Designing a minibinder against Soj

A methionine, with leucines and charged side chains for neighbours, marks a largely helical patch on Soj, a bacterial chromosome-partitioning ATPase. A 92-residue minibinder meets this patch with its first two helices and the loop that follows. All structures and effects on binding here are computed, and none is measured.

Target sequence: MAKIVSLLQQKGGVGKTTISVHLATQIKETVPDLKIAVADADPQQSATVWITKGNGKAGVHVFPVAQDGEGKNLKSELSEVEADLVIMDLPPAIASVSMRAALYSDLMLVPVGASALDIEAAKTAISVCKEAIELDATKQFLLVPNRVQLNSAAGRELRSVLAKFGPVSEATLCLRVAYADSVMHGIGINKFAPSSPAYQEIGMLAEEVVRMLKLKGGRS

Starting binder: SERERIRRRILRRLYRVIREERRGGPGALQRVLEVVARLVEAFVLHQNPELDVSSEEYKELAKELYNELLEVVSEHAEELEEDRRGGRRGRR

A model of the two together, with the target as the first chain:
Amino acid sequence: MAKIVSLLQQKGGVGKTTISVHLATQIKETVPDLKIAVADADPQQSATVWITKGNGKAGVHVFPVAQDGEGKNLKSELSEVEADLVIMDLPPAIASVSMRAALYSDLMLVPVGASALDIEAAKTAISVCKEAIELDATKQFLLVPNRVQLNSAAGRELRSVLAKFGPVSEATLCLRVAYADSVMHGIGINKFAPSSPAYQEIGMLAEEVVRMLKLKGGRS
Amino acid sequence: SERERIRRRILRRLYRVIREERRGGPGALQRVLEVVARLVEAFVLHQNPELDVSSEEYKELAKELYNELLEVVSEHAEELEEDRRGGRRGRR
């Protein structure tokens, strides 16, 4: 059975799709034998566009999830995917699709920006994570500091603020042009800017996910 | 049973949310009711992953837990709407 990771967010523009694809490609680099798919449940299909533009260079697969209003076919669609890891790119702040995805996830990631408005906007996604965990205590979630500017007090304090709401990822994803620029080429940060701070940050997140889910290539 | 263990965890989660929202002023009750709706949804969909949430079957499966959780909330409704700065305003 595939391990399932979901990216949850309350509002658009937080960089969920950017993280989904970069995480997938970075995990593929870390565990090359792992079959990885990105499930594009977002109506905008941004992950699908990005991966298709890369023409297979990312080394990960994408499949769209049927948008039948509330995702009632999501479980059966996931069961048909031939992958060891599925990363679900969920629609922002929406309905039963987010709850269903959370109920099927082994790990939920909630990217959060540094402003008070970003933190307030994340509270529903955090609540969805906690609600799903009450149904199955083996599930886990992480708050991921995202689009951080370390030259600001809010950016430097974000991790300690988030720790009040739940477990926080070891990784901090700073505001970096490289994340967006790699999208233009349809490749992961590992190929686009392999010595950059962006590569180091997403690499930390990828390693954390690999450890938490005990991911191994093939059946080793 | 696993179903009963899940039900107890759901109740514990609701009591925790009520405690956190206690004396939260206007909007606290609504925020708690939103949590109730999501907890019921999660409970039903956990057992019935492909069930349409607008269906009569969903409504029937959700009814007992929803009423149970609403009863808990109603016992705390006055306390939830109290103003923290005003203290015991609701007990004039």

Each design is made from, and compared with, the best so far, called the parent. Substitutions are always in the binder.

How does Glu41Asp, in the second helix, affect predicted binding? Binding suffers. Glutamate hydrogen-bonds to the target's Ser96 and rests against its Met99, whereas aspartate makes no lasting contact. The charge is the same, so the shorter reach is the likely cause.

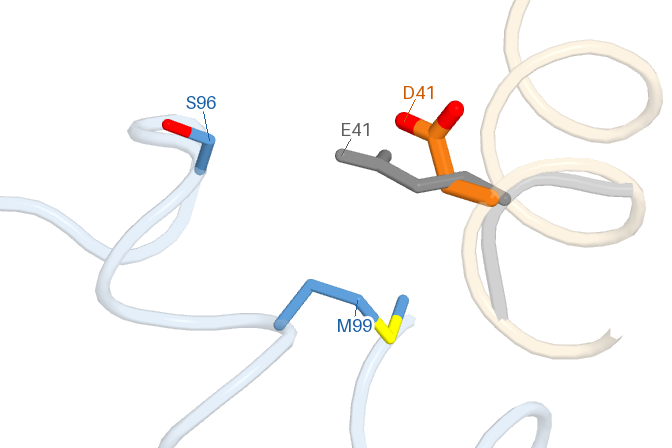
Glu41Asp beside target Ser96 and Met99, with the old side chain gray, the new one orange and target residues blue. Throughout, dashed lines are the polar contacts of just the one model drawn; a bond that most other predictions lack is treated as absent in the text.

Which better describes Leu39Asn, on the same helix: a stronger binder than the parent, or a weaker one? A weaker one, by prediction. Both side chains lie against the target's Glu131, and the binder's Arg13 even gains a salt bridge there. The contacts do not explain the loss, though asparagine generally suits a helix less well than leucine.

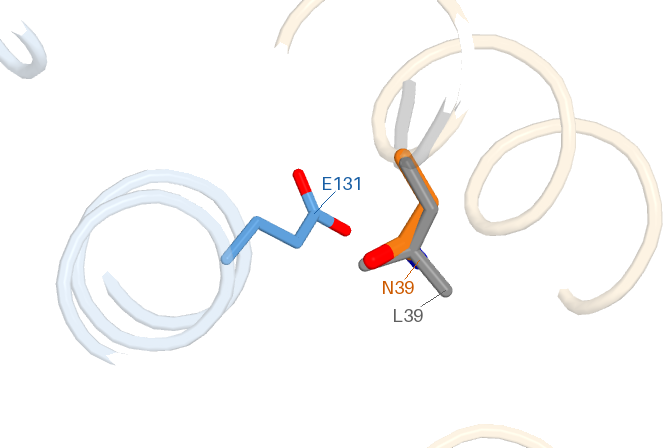
Leu39Asn beside target Glu131.

True or false: Ala42Lys, also in the second helix, is expected to favor binding? False; it strongly disfavors it. Alanine nestles against the target's Met99 and Leu135, and with lysine the complex cannot be modelled reliably. A long, charged side chain probably has no room in this hydrophobic spot.

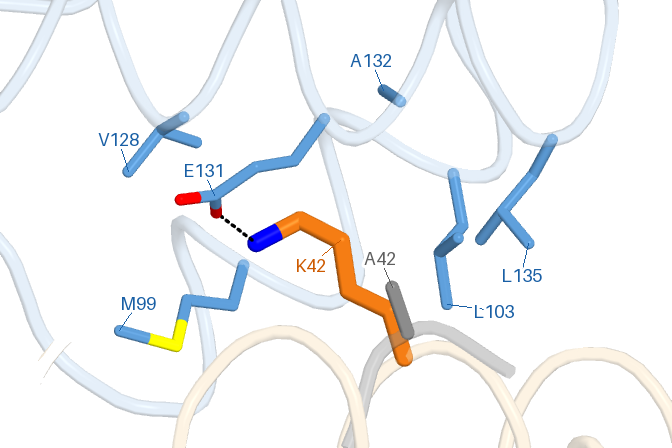
Ala42Lys among target Met99, Leu103, Glu131 and Leu135.

Would Glu50Ile, in the loop, bind more weakly than the parent or more strongly? Far more weakly, the prediction says. Glutamate lies against the target's Lys72 and hydrogen-bonds to both the backbone and side chain of its Ser76. Isoleucine's side chain cannot form such bonds and only grazes target Lys72 and Arg100.

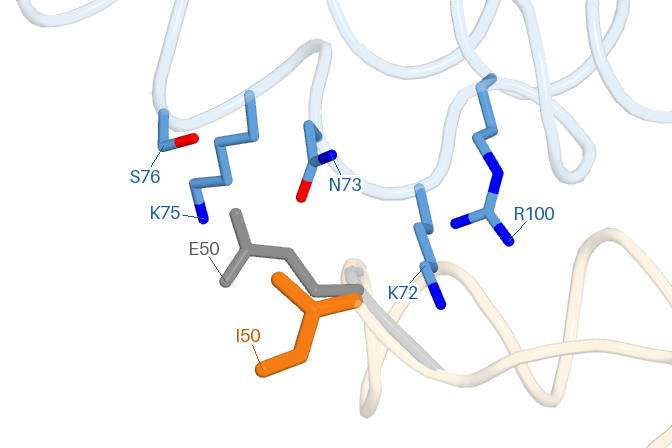
Glu50Ile near target Lys72, Ser76 and Arg100.

Say we put Ala42Ser into the second helix: gain, loss or no real change? A predicted loss. Serine keeps the target's Leu135 but gives up its Met99, as does the binder's Glu41, and new packing by binder Ile10 and Arg38 does not compensate. Even a small polar group seems unwelcome here.

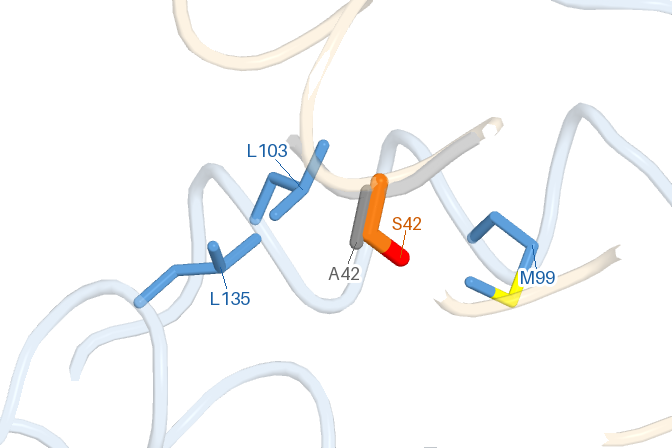
Ala42Ser beside target Met99, Leu103 and Leu135.

What does Glu41Ser do to modelled binding? Binding suffers. Serine loses the hydrogen bond to the target's Ser96 and only brushes its Met99. Like aspartate, it appears too short to span the gap.

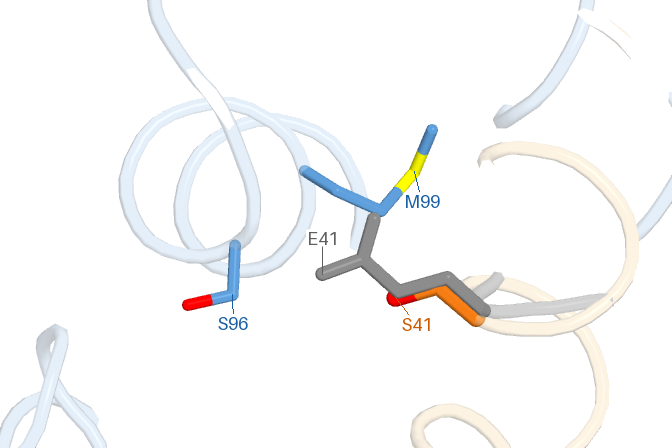
Glu41Ser beside target Ser96 and Met99.

Is Ile6Leu, in the first helix, a stronger or a weaker binder than the parent? A stronger one, as computed, and it becomes the new parent. Both residues sit against the target's Leu135, so the contacts reveal no cause. Leucine may fit more comfortably, and it generally favors a helix more than isoleucine does.

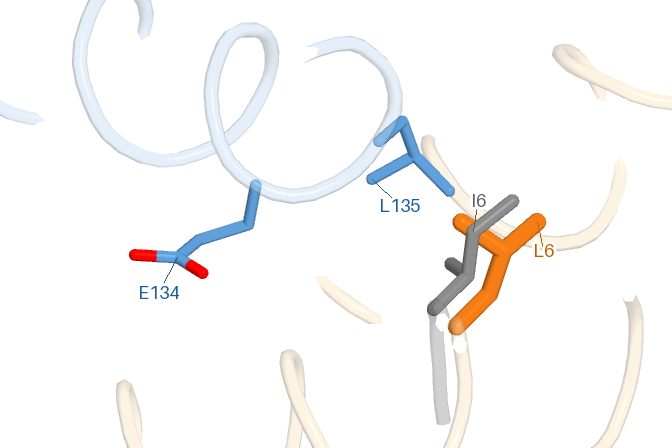
Ile6Leu beside target Glu134 and Leu135.

True or false: Ser54Trp, in the loop, would favor binding? False; predicted binding is about the same, and the parent stays. Serine hardly reaches the target's Glu70, while tryptophan lies against it and donates a hydrogen bond. Added contact at this edge of the site seems to be worth little.

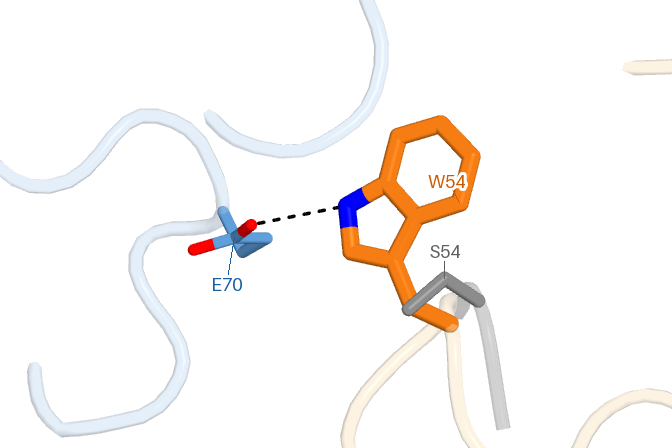
Ser54Trp beside target Glu70.

Would Val35Arg, in the second helix, weaken or strengthen binding? Weaken it, according to the prediction. Valine only skims the target's Ser127 and Glu131, whereas arginine hydrogen-bonds to the first and forms a salt bridge with the second. Binder Arg13 also pairs with that glutamate, but binder Arg38 loses its own bridge, and Ala42 leaves target Leu135. The newcomer apparently competes with an arginine that is already well placed.

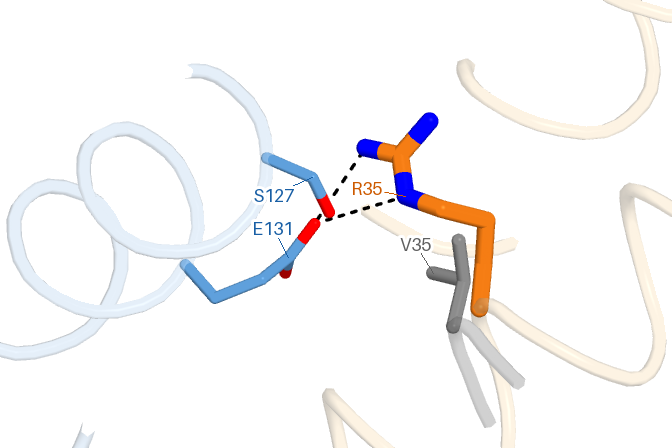
Val35Arg beside target Ser127 and Glu131.

Suppose the first helix carries Arg13Ile: gain, loss or no real change? A computed loss. Arginine lies against the target's Lys130 and Glu134, despite sharing the lysine's charge. Isoleucine removes that repulsion and touches target Glu134 and Leu135, but binder Leu6 loses Leu135 and binder Arg9 loses its hydrogen bond to the Glu134 backbone. These shifts may outweigh the packing gained elsewhere.

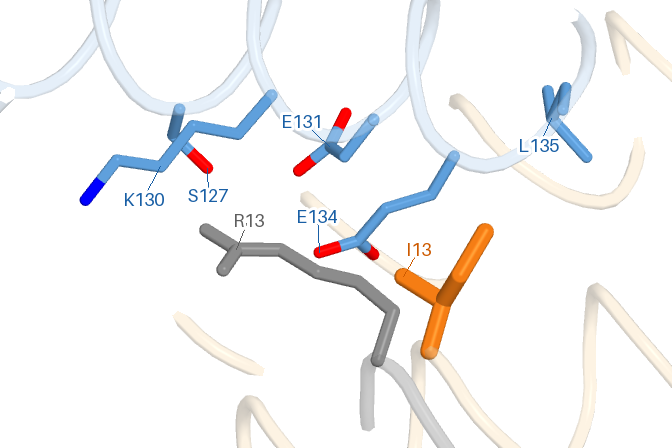
Arg13Ile near target Lys130, Glu134 and Leu135.

How does predicted binding respond to Arg38Gln, in the second helix? It suffers. Arginine hydrogen-bonds to the target's Ser127, forms a salt bridge with its Glu131 and touches its Met99. Shorter, neutral glutamine keeps only the methionine contact. Binder Arg13 picks up a bridge to Glu131, which seems a poor replacement.

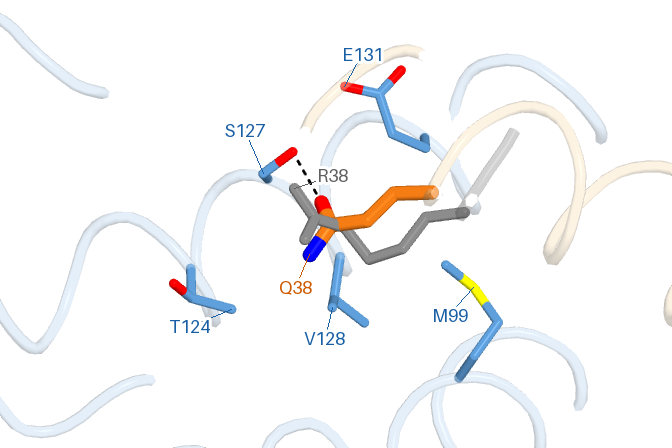
Arg38Gln near target Met99, Ser127 and Glu131.

Does Glu50Gln, in the loop, make a stronger binder or a weaker one? A weaker one, as modelled. Glutamine keeps a hydrogen bond to the target's Ser76 but loses the one to its backbone. Together with the isoleucine result, this suggests that the site prefers a carboxylate, which accepts hydrogen bonds through both oxygens.

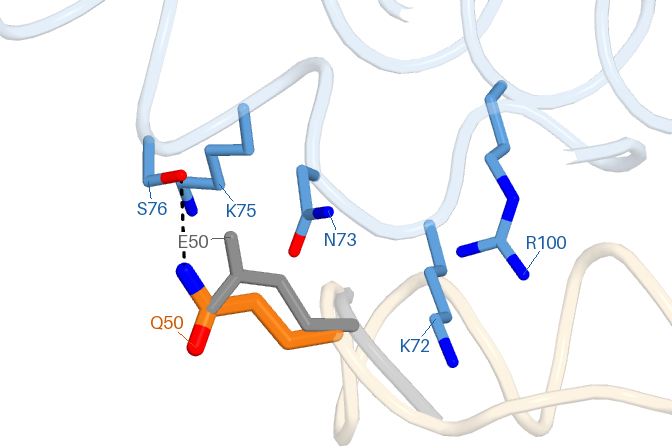
Glu50Gln near target Lys72, Ser76 and Arg100.

True or false: Val53Ser, further along the loop, is predicted to favor binding? False; it disfavors it. The backbone hydrogen bond to the target's Glu70 survives, but valine's packing there gives way to another hydrogen bond, and binder Glu41 stops packing against target Ser96. Nonpolar bulk seems more useful here than an extra polar contact.

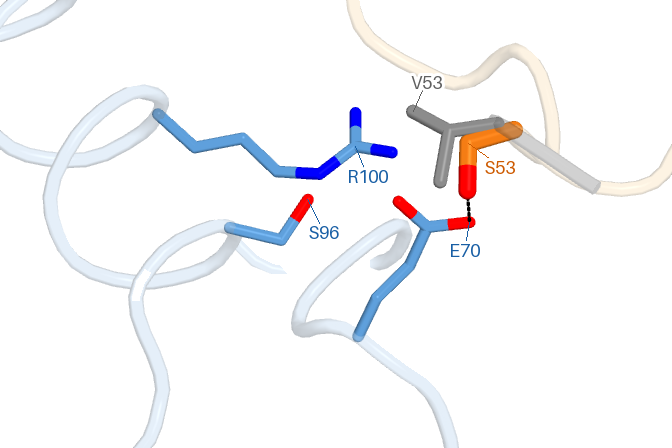
Val53Ser near target Glu70, Ser96 and Arg100.

Would Glu41Met bind more weakly than the parent or more strongly? More strongly, by prediction, and it joins Ile6Leu in the parent. Methionine gives up the hydrogen bond to the target's Ser96 but still rests against Ser96 and Met99. Binder Val53 now also meets Ser96, and binder Asp52 packs against target Lys72. Alongside aspartate and serine, this suggests that reach and packing matter more here than charge or hydrogen bonding.

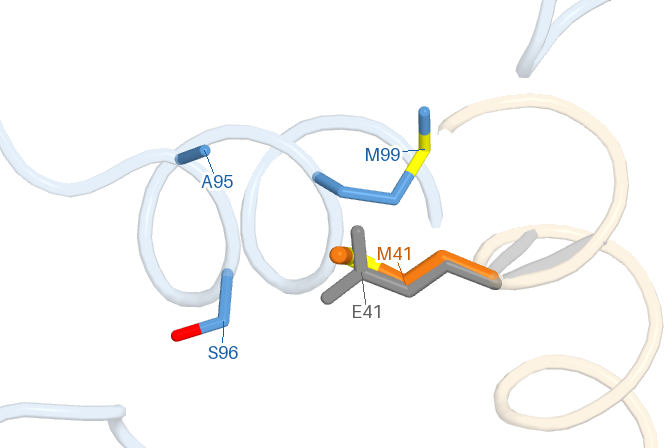
Glu41Met beside target Ala95, Ser96 and Met99.

Say we place Leu11Phe in the first helix: gain, loss or no real change? No real change is predicted, so leucine stays. Neither residue holds a contact with the target, and the larger ring presumably has nothing there to grip.

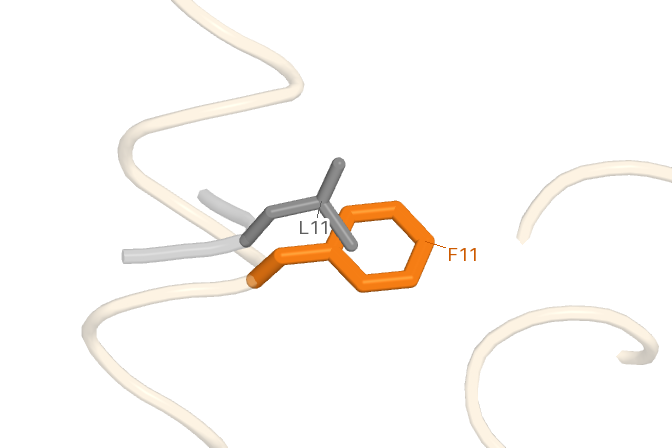
Leu11Phe, with no target residue near enough to draw.

What is the computed effect of Pro49Gly, in the loop? Binding suffers greatly. Proline sits against the target's Lys75 and Tyr104, and its backbone hydrogen-bonds to target Arg100 and Tyr104. With glycine, no dependable arrangement of the complex emerges. Losing the ring probably costs both the packing and the stiffness that presents this backbone.

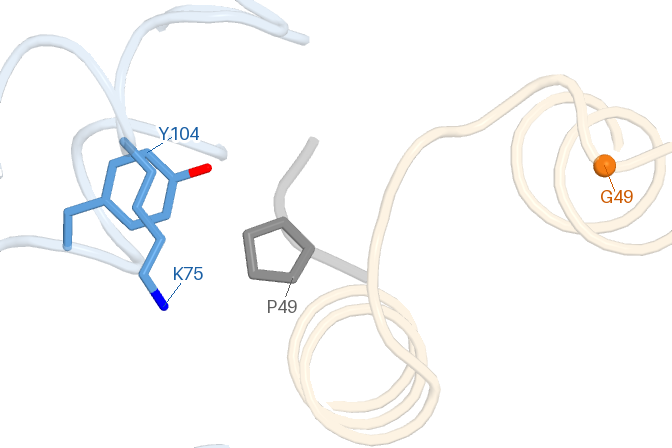
Pro49Gly, overlaid on the parent's pose, beside target Lys75 and Tyr104.

Which describes Arg38Tyr: a stronger binder than the parent, or a weaker one? A much weaker one, as predicted. Arginine engages the target's Ser127 and Glu131, while the tyrosine design has no trustworthy placement on the target. Like glutamine, tyrosine cannot form the salt bridge, and its rigid ring may also crowd the interface.

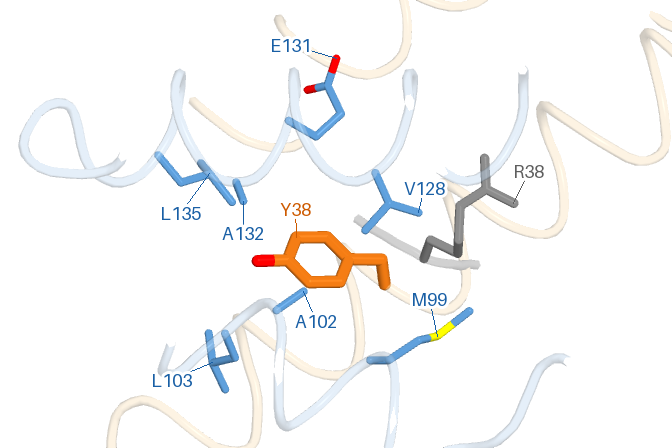
Arg38Tyr among target Met99, Leu103, Val128 and Glu131.

True or false: Ala37Glu, in the second helix, would favor binding? True, by prediction, and it is kept. Neither residue makes a lasting contact with the target, and binder Asp52 even loses its packing against target Lys72. The contacts leave the gain unexplained; an effect within the binder itself is possible.

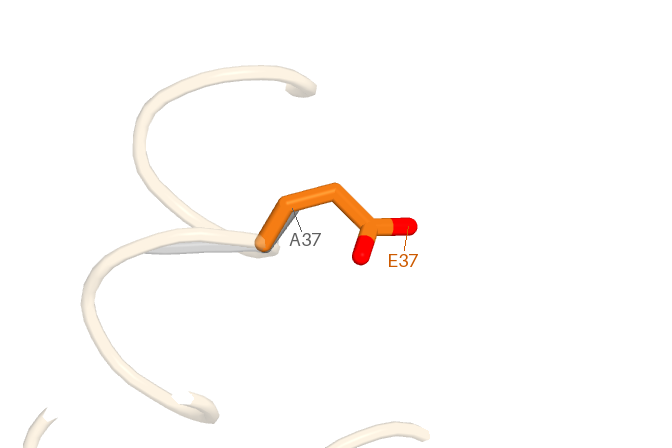
Ala37Glu, with no target residue near enough to draw.

The best design overall carries Ile6Leu + Ala37Glu + Glu41Met. It is predicted to bind far better than the starting design, and its interface is modelled with confidence.

Final binder: SERERLRRRILRRLYRVIREERRGGPGALQRVLEVVERLVMAFVLHQNPELDVSSEEYKELAKELYNELLEVVSEHAEELEEDRRGGRRGRR

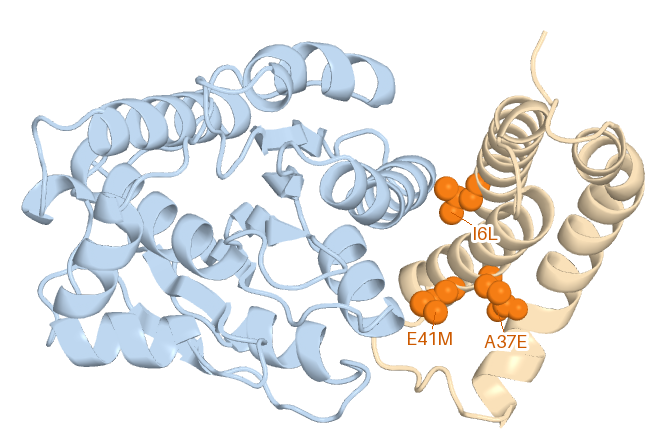
The final complex, with the target pale blue, the binder pale orange and side chains that differ from the start as orange spheres.

The predictions favor nonpolar side chains against the target's Met99 and Leu135: a long methionine at binder position 41, a small alanine at 42 and leucine at 6. Beside these, they favor the binder's Arg38 for target Ser127 and Glu131, with Leu39 and Arg13 left in place. In the binder's loop, they favor Pro49 against target Tyr104, Glu50 bonded to target Ser76, and valine over serine at 53. Glutamate at binder position 37 is favored without any direct contact.

The modelled losses are largest when the binder takes lysine at 42, tyrosine at 38, glycine at 49 or isoleucine at 50. The predictions also argue against short side chains at 41, serine at 42, glutamine at 38 or 50, and a competing arginine at 35. On this surface, an added hydrogen bond or salt bridge does not by itself improve predicted binding, especially when it displaces a contact already there.